Engineer: The target is the N-terminal MTTase domain of RimO, the ribosomal protein uS12 methylthiotransferase of Caldicellulosiruptor saccharolyticus: VKVGFVSLGCNKNLVDSEIMMGACKEAGFEITPNAEDADVIVINTCGFINDAKQESIDTILEMAEYKNKKCKFLIVTGCLSQRYKDDILKELPEVDAILGVKEMLKLPNVIKKLYE

The starting binder is a 124-residue nanobody: QVQLQESGGGLVQAGGSLRLSCTTSGFSSSLGAISWFRQAPGEEREFVGEINTVLDTIRYADSVKGRFTISRDNAKNTFYLQMNSLKTEDTAVYYCARPKKLTETSSPEFYDPWGQGTQVTVSS

Computed backbone of the complex, before any changes:
Amino acid sequence: VKVGFVSLGCNKNLVDSEIMMGACKEAGFEITPNAEDADVIVINTCGFINDAKQESIDTILEMAEYKNKKCKFLIVTGCLSQRYKDDILKELPEVDAILGVKEMLKLPNVIKKLYE
Amino acid sequence: QVQLQESGGGLVQAGGSLRLSCTTSGFSSSLGAISWFRQAPGEEREFVGEINTVLDTIRYADSVKGRFTISRDNAKNTFYLQMNSLKTEDTAVYYCARPKKLTETSSPEFYDPWGQGTQVTVSS
């Protein structure tokens, strides 16, 4: 299973993505830089700035197109308000799971659960 | 198909305690998360709390924090809501429900399936 990461926003999101990649490697997942090659796409974003919110929505829609090809699951993570999470749940059904910052180390467990 | 059944409701005096159970059945022997909601007559369903075993999180509505505790029995696919220091405003039909996705939310529209509910009545 190959996992591709898309990190948006600040340097903290890049660091958090590297931590999640490490956790995924420890769980036996392979990391890929190419979305077309990923079985799981993880979008790490922060909802604290307005430009990041629109960029996040556009990115989710773009990555969701890969679910018509190789991608099986689309996961959104980052520093997200509850309202933003609810908006994603309502408007973007292609998203299979949403993780807050406190849950990032559980990403491998979420991927395993989705494959069940 | 996952199916949910609440039990353990009843009549209890204010200040008392009651434990509700949510028993799960269906294709999967393990659920990732279960939430408790309650509904008083004429009101919307109100989030009470959630246990998520994939994310290892437990969370509660502010109105019940410190008084209610959610737990589980993995061997029986059973989840519990221990309600202590009950108040008359806790009177409601209590439901357990599964979130549609592995995400924190308090909005009932993002839950399916629901149990049939169990009545809790707290008398003064």
């Amino acid at each position: 299973v190959k996992v591709g990461f898309v990190s948006l926003g600040c340097n903290k999101n890049l660091v958090d993505s590297e931590i999640m990649m490490g956790a995924c490697k420890e769980a036996g997942f392979e990391i890929t830089p190419n979305a077309e090659d990923a079985d799981v796409i993880v979008i790490n974003t922060c909802g604290f700035i307005n430009d990041a919110k629109q960029e996040s929505i556009d990115t989710i829609l773009e990555m969701a197109e890969y679910k018509n090809k190789k991608c099986k699951f689309l996961i959104v993570t980052g520093c997200l308000s509850q309202r933003y999470k609810d908006d994603i749940l309502k408007e973007l059904p292609e998203v299979d799971a949403i993780l807050g910052v406190k849950e990032m180390l559980k990403l491998p467990n979420v991927i395993k659960k989705l494959y069940e | 198909q996952v199916q949910l059944q609440e039990s353990g409701g009843g009549l209890v005096q204010a200040g008392g305690s009651l434990r509700l159970s949510c028993t799960t059945s269906g294709f999967s022997s393990s659920l990732g998360a279960i939430s408790w909601f309650r509904q008083a007559p004429g009101e919307e369903r109100e989030f009470v709390g959630e246990i998520n075993t994939v994310l290892d999180t437990i969370r509660y509505a502010d109105s019940v924090k410190g008084r209610f505790t959610i737990s589980r029995d993995n061997a029986k696919n059973t989840f519990y809501l221990q309600m202590n220091s009950l108040k008359t405003e806790d009177t409601a039909v209590y439901y357990c429900a599964r979130p549609k996705k592995l995400t924190e939310t308090s909005s009932p529209e993002f839950y399916d399936p629901w149990g049939q509910g169990t009545q809790v009545t707290v008398s003064s």

How does it sit?

Analyst: The structures and binding effects are all model predictions, and experiments might show otherwise. Numbering is sequential along each chain.

In the binder's CDR3, Lys101 hydrogen-bonds to a target loop, Leu102 pairs backbones with the target strand at Ile98, and Phe110 rests against a target helix. In CDR2, Val54 lies against another helix, and Asp56 forms a salt bridge with target Lys106. CDR1 reaches target Lys113 through the backbone of Ser30.

Engineer: What does Lys101 to Ile do?

Analyst: It is predicted to diminish binding sharply. Lysine lies along target Leu89, Val95 and Asp96 and hydrogen-bonds to the backbone of Pro93 and Val95. Isoleucine's side chain cannot donate those bonds, which may explain why the candidate has no reliable placement.

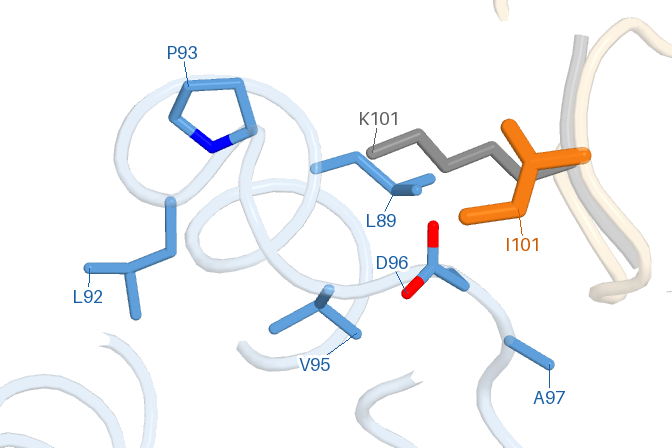
Lys101 to Ile near target Leu89, Pro93 and Val95, with the old side chain gray, the new one orange and target residues blue. Each close-up shows one of several predicted models, with close polar atoms joined by dashes; a bond that most other predictions lack is treated as absent in the text.

Engineer: And Gly32 to Lys, in CDR1?

Analyst: That scores below the starting design. Glycine only grazes target Lys113, whereas lysine presses against it. Bringing two positive charges together probably costs more than the contact gains.

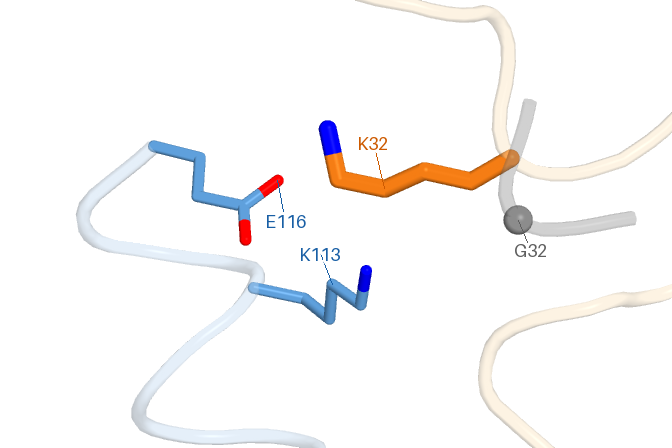
Gly32 to Lys beside target Lys113 and Glu116.

Engineer: What about Leu102 to Ile with Thr103 to Val?

Analyst: The pair is predicted to boost binding and becomes the current lead. Ile102 keeps the backbone pairing and the contact with target Lys113, adding target Ala97, Val110 and Leu114. Val103 gives up threonine's hydrogen bond to target Ile98 but still touches it and Leu89, and now Lys85. Binder Val54 loses target Asn109. A closer hydrophobic fit plausibly outweighs the losses, though neither mutation can be credited alone.

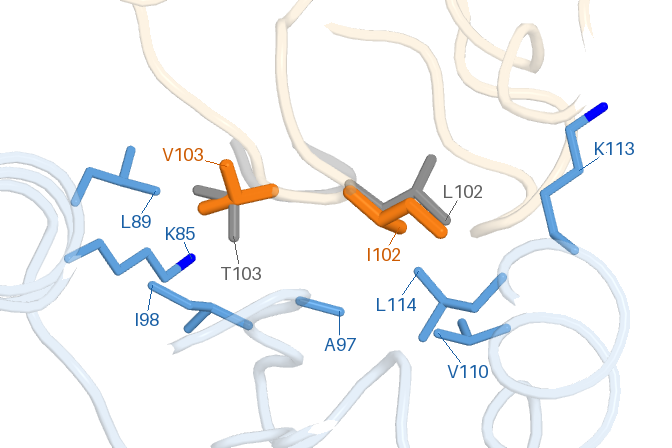
Leu102 to Ile and Thr103 to Val among target Leu89, Ala97, Ile98, Val110 and Leu114.

Engineer: How do Ser29 to Leu, Ile102 to Leu and Glu104 to Asp fare?

Analyst: Together they score below the current lead. In CDR1, Leu29 loses serine's hydrogen bond to target Glu116, while Leu102 lets go of target Ala97, Val110 and Leu114. Asp104 gains a salt bridge to target Lys85, and some packing appears elsewhere, but apparently too little to compensate.

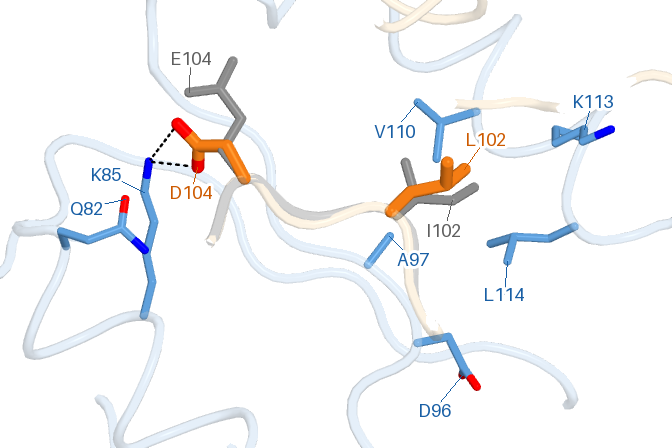
Ile102 to Leu and Glu104 to Asp with target Lys85, Ala97, Val110 and Leu114.

Engineer: And Lys101 to Arg with Phe110 to Lys?

Analyst: This is predicted to be severely damaging, and no dependable pose emerges. Arginine keeps the charge, but its broad tip may fit the target loop poorly. Lys110 replaces a ring that lay against target Asp86, Leu89 and Lys90. Either change could be responsible.

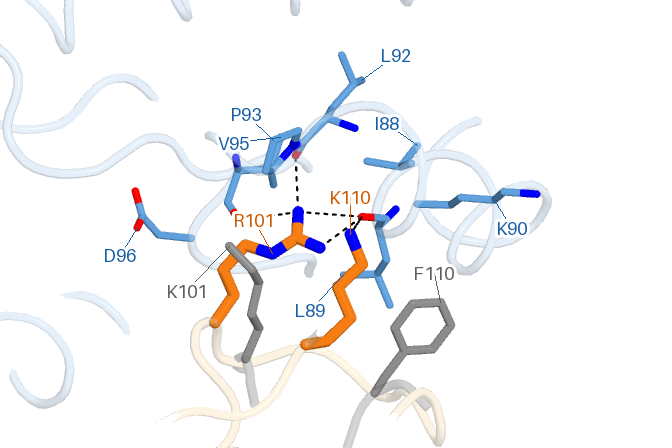
Lys101 to Arg and Phe110 to Lys near target Leu89, Lys90, Pro93 and Val95.

Engineer: What comes of Thr57 to Ser, Ile102 to Leu and Phe110 to Leu?

Analyst: The candidate scores far below the current lead. In CDR2, Ser57 loses a faint contact with target Glu103. Leu102 loses target Val110, and binder Thr105 slips off target Leu89. Yet Leu110 keeps the ring's partners, and binder Glu109 gains a salt bridge to target Lys90, so the contacts do not explain so large a drop.

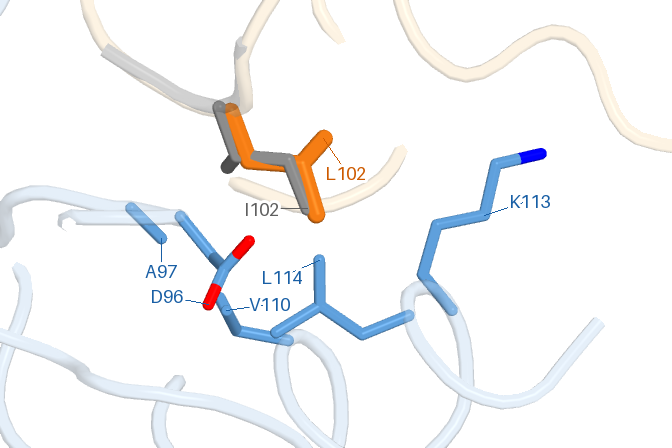
Ile102 to Leu beside target Ala97, Val110, Lys113 and Leu114.

Engineer: What about Lys101 to Met?

Analyst: It is predicted to diminish binding greatly, leaving the nanobody's position uncertain. Methionine is long and flexible like lysine but has no charged amine to offer the backbone of target Pro93 and Val95. Shape alone seems insufficient.

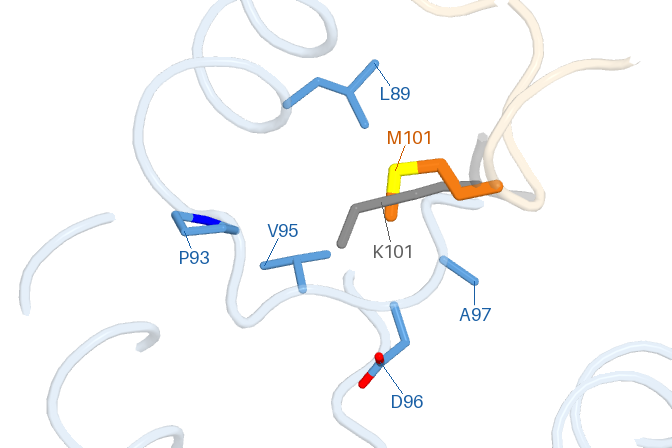
Lys101 to Met near target Pro93, Val95 and Asp96.

Engineer: And Thr105 to Ala, in CDR3?

Analyst: That is predicted to be damaging. Threonine hydrogen-bonds to target Asp86 and leans on Leu89, whereas alanine merely brushes target Gln82 and Leu89. Binder Ser107 also loses its bond to Asp86, suggesting that threonine helps seat this stretch of loop.

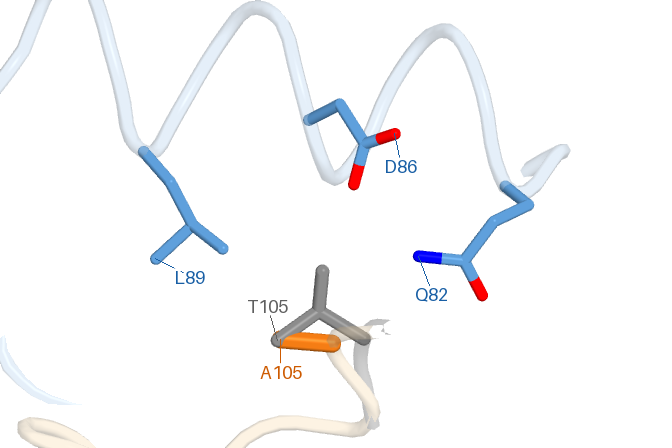
Thr105 to Ala with target Gln82, Asp86 and Leu89.

Engineer: How about Ser30 to Asn with Leu55 to His?

Analyst: They score far below the current lead, without a trustworthy pose. In the lead, Ser30 hardly reaches target Lys113, while Leu55 in CDR2 rests on target Leu99 and Glu103. A polar ring may suit that patch poorly, but the two effects cannot be separated.

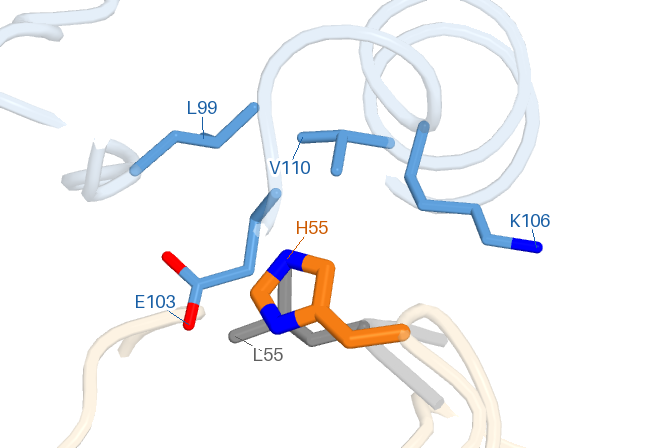
Leu55 to His near target Leu99, Glu103 and Lys106.

Engineer: What does Glu104 to Ile do?

Analyst: It is predicted to be advantageous and is carried forward. Glutamate sat near target Glu103, another negative charge. Isoleucine packs against that residue instead, keeping the backbone hydrogen bond to target Gln82 and adding one to Lys85. Binder Glu109 gains a salt bridge to target Lys90, while Thr105 loses target Leu89. Trading repulsion for packing is the likely benefit.

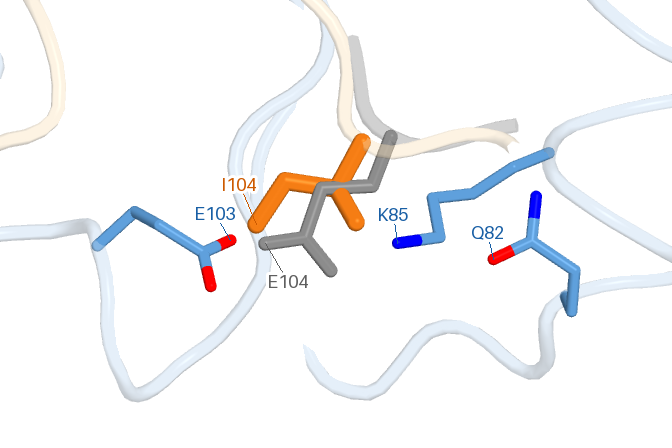
Glu104 to Ile beside target Gln82, Lys85 and Glu103.

Engineer: And Ser30 to Tyr with Phe110 to Tyr?

Analyst: The pair is predicted to diminish binding sharply. Tyr30 loses serine's hydrogen bonds to target Lys113, and Tyr110 keeps target Leu89 but loses Asp86 and Lys90. Binder Lys101, Ile104 and Thr105 also lose contacts with target Asp96, Gln82 and Asp86, respectively, as though CDR3 shifts.

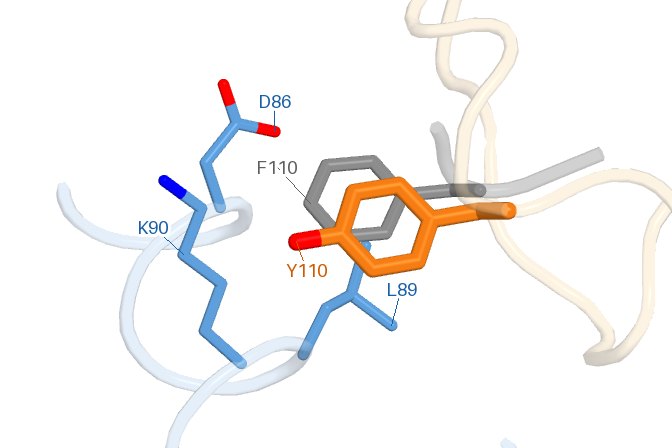
Phe110 to Tyr with target Asp86, Leu89 and Lys90.

Engineer: What about Ile102 to Leu, Val103 to Ser and Phe110 to Tyr?

Analyst: This candidate scores far below the current lead and cannot be placed reliably. All three positions supplied hydrophobic packing. Small, polar serine probably covers target Leu89 and Ile98 less well than valine, though its share of the loss is unknown.

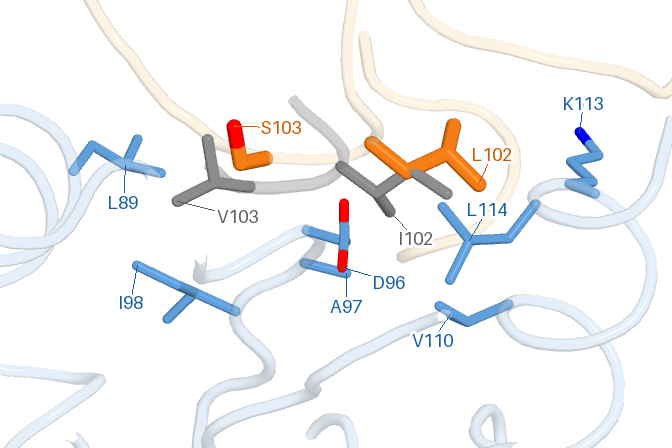
Ile102 to Leu and Val103 to Ser among target Leu89, Ile98, Val110 and Leu114.

Engineer: How do Gly32 to Ser, Lys101 to Ile and Thr105 to Leu fare?

Analyst: They are predicted to be highly damaging, with no convincing pose. The side chains that bonded to the target's loop and to its Asp86 are both gone. Ile101 was very costly alone in the starting design, so it may suffice to explain this.

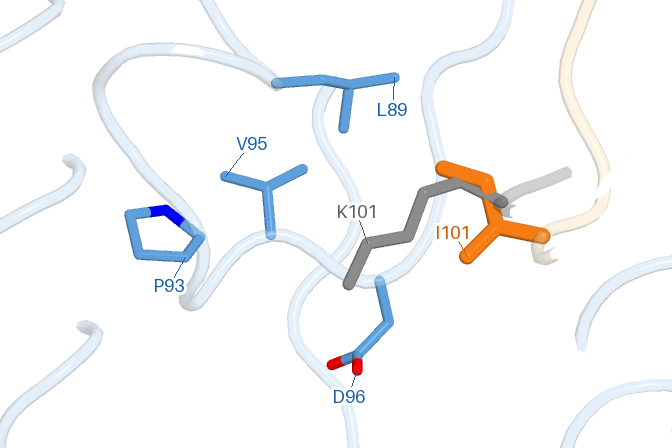
Lys101 to Ile near target Leu89, Pro93, Val95 and Asp96.

Engineer: And Phe110 to Tyr alone?

Analyst: It scores far below the current lead. The ring again loses target Asp86 and Lys90, and the same neighbouring CDR3 contacts disappear, so those losses do not require Tyr30. The added hydroxyl seems hard to accommodate against this helix.

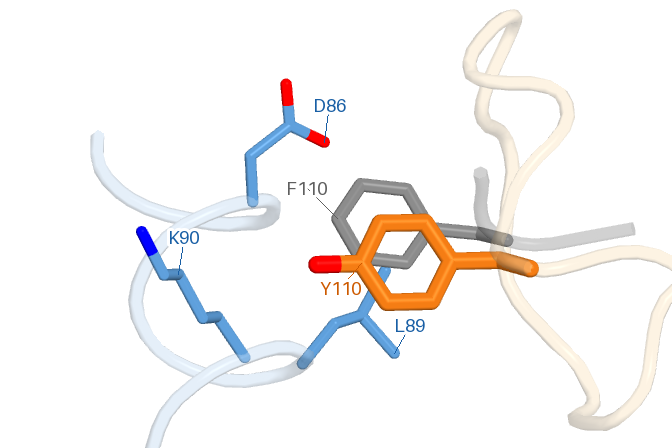
Phe110 to Tyr beside target Asp86, Leu89 and Lys90.

Engineer: What about Gly32 to Ala?

Analyst: It is predicted to boost binding and joins the current lead. A glancing contact with target Lys113 becomes real packing. The methyl group presumably supplies this without the charge and bulk that lysine brought to the same position.

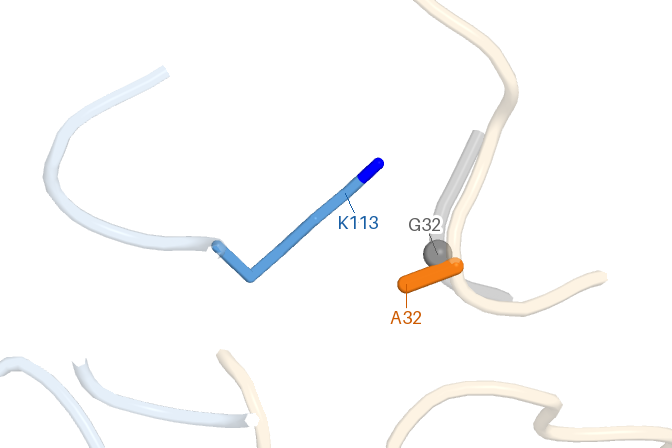
Gly32 to Ala beside target Lys113.

Engineer: And Leu31 to Val, Asn52 to Asp and Ser107 to Asn?

Analyst: Together they score above the current lead and are kept. In CDR3, Asn107 hydrogen-bonds to target Asp86, which serine by now only skims. Val31 in CDR1 loses a faint touch on target Lys113, and position 52 in CDR2 has no stable target contact either way. Asparagine's longer reach may help, but its effect is not isolated.

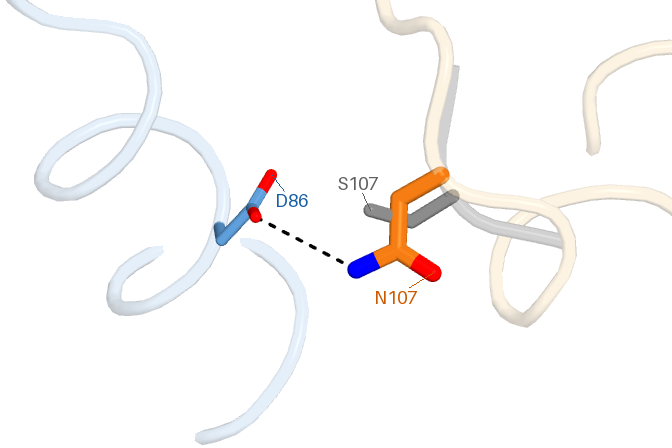
Ser107 to Asn beside target Asp86.

Engineer: Which design is best overall?

Analyst: That one, which scores far above the start and has a confidently predicted interface. It carries Val31, Ala32, Asp52, Ile102, Val103, Ile104 and Asn107: QVQLQESGGGLVQAGGSLRLSCTTSGFSSSVAAISWFRQAPGEEREFVGEIDTVLDTIRYADSVKGRFTISRDNAKNTFYLQMNSLKTEDTAVYYCARPKKIVITSNPEFYDPWGQGTQVTVSS

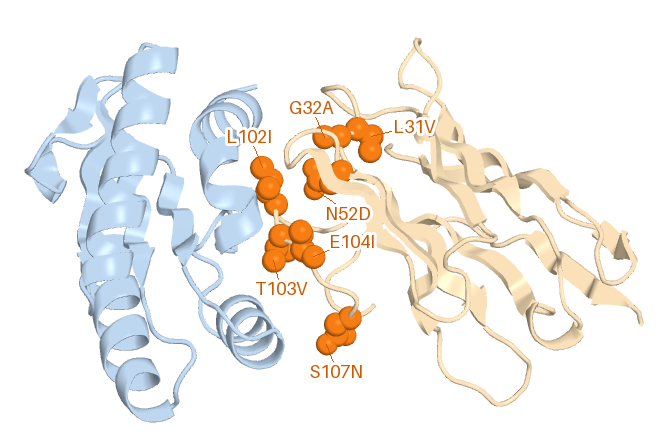
The final complex, with the target pale blue, the binder pale orange and side chains that differ from the start as orange spheres.

Engineer: So what does this target want from a binder?

Analyst: The predictions favor an interface carried by CDR3. Lys101 offers an amine to the target's loop backbone, and Phe110 lays a plain aromatic ring on the helix around target Leu89. Between them, branched hydrophobic side chains at 102 to 104 cover the target strand and nearby helices, while polar Thr105 and Asn107 bond to target Gln82 and Asp86. Small Ala32 meets target Lys113, and CDR2 retains its Val54 and Leu55 packing and its Asp56 salt bridge.

They disfavor replacing Lys101, adding a hydroxyl to Phe110, trimming Thr105 to alanine, and placing like charges beside target Glu103 or Lys113.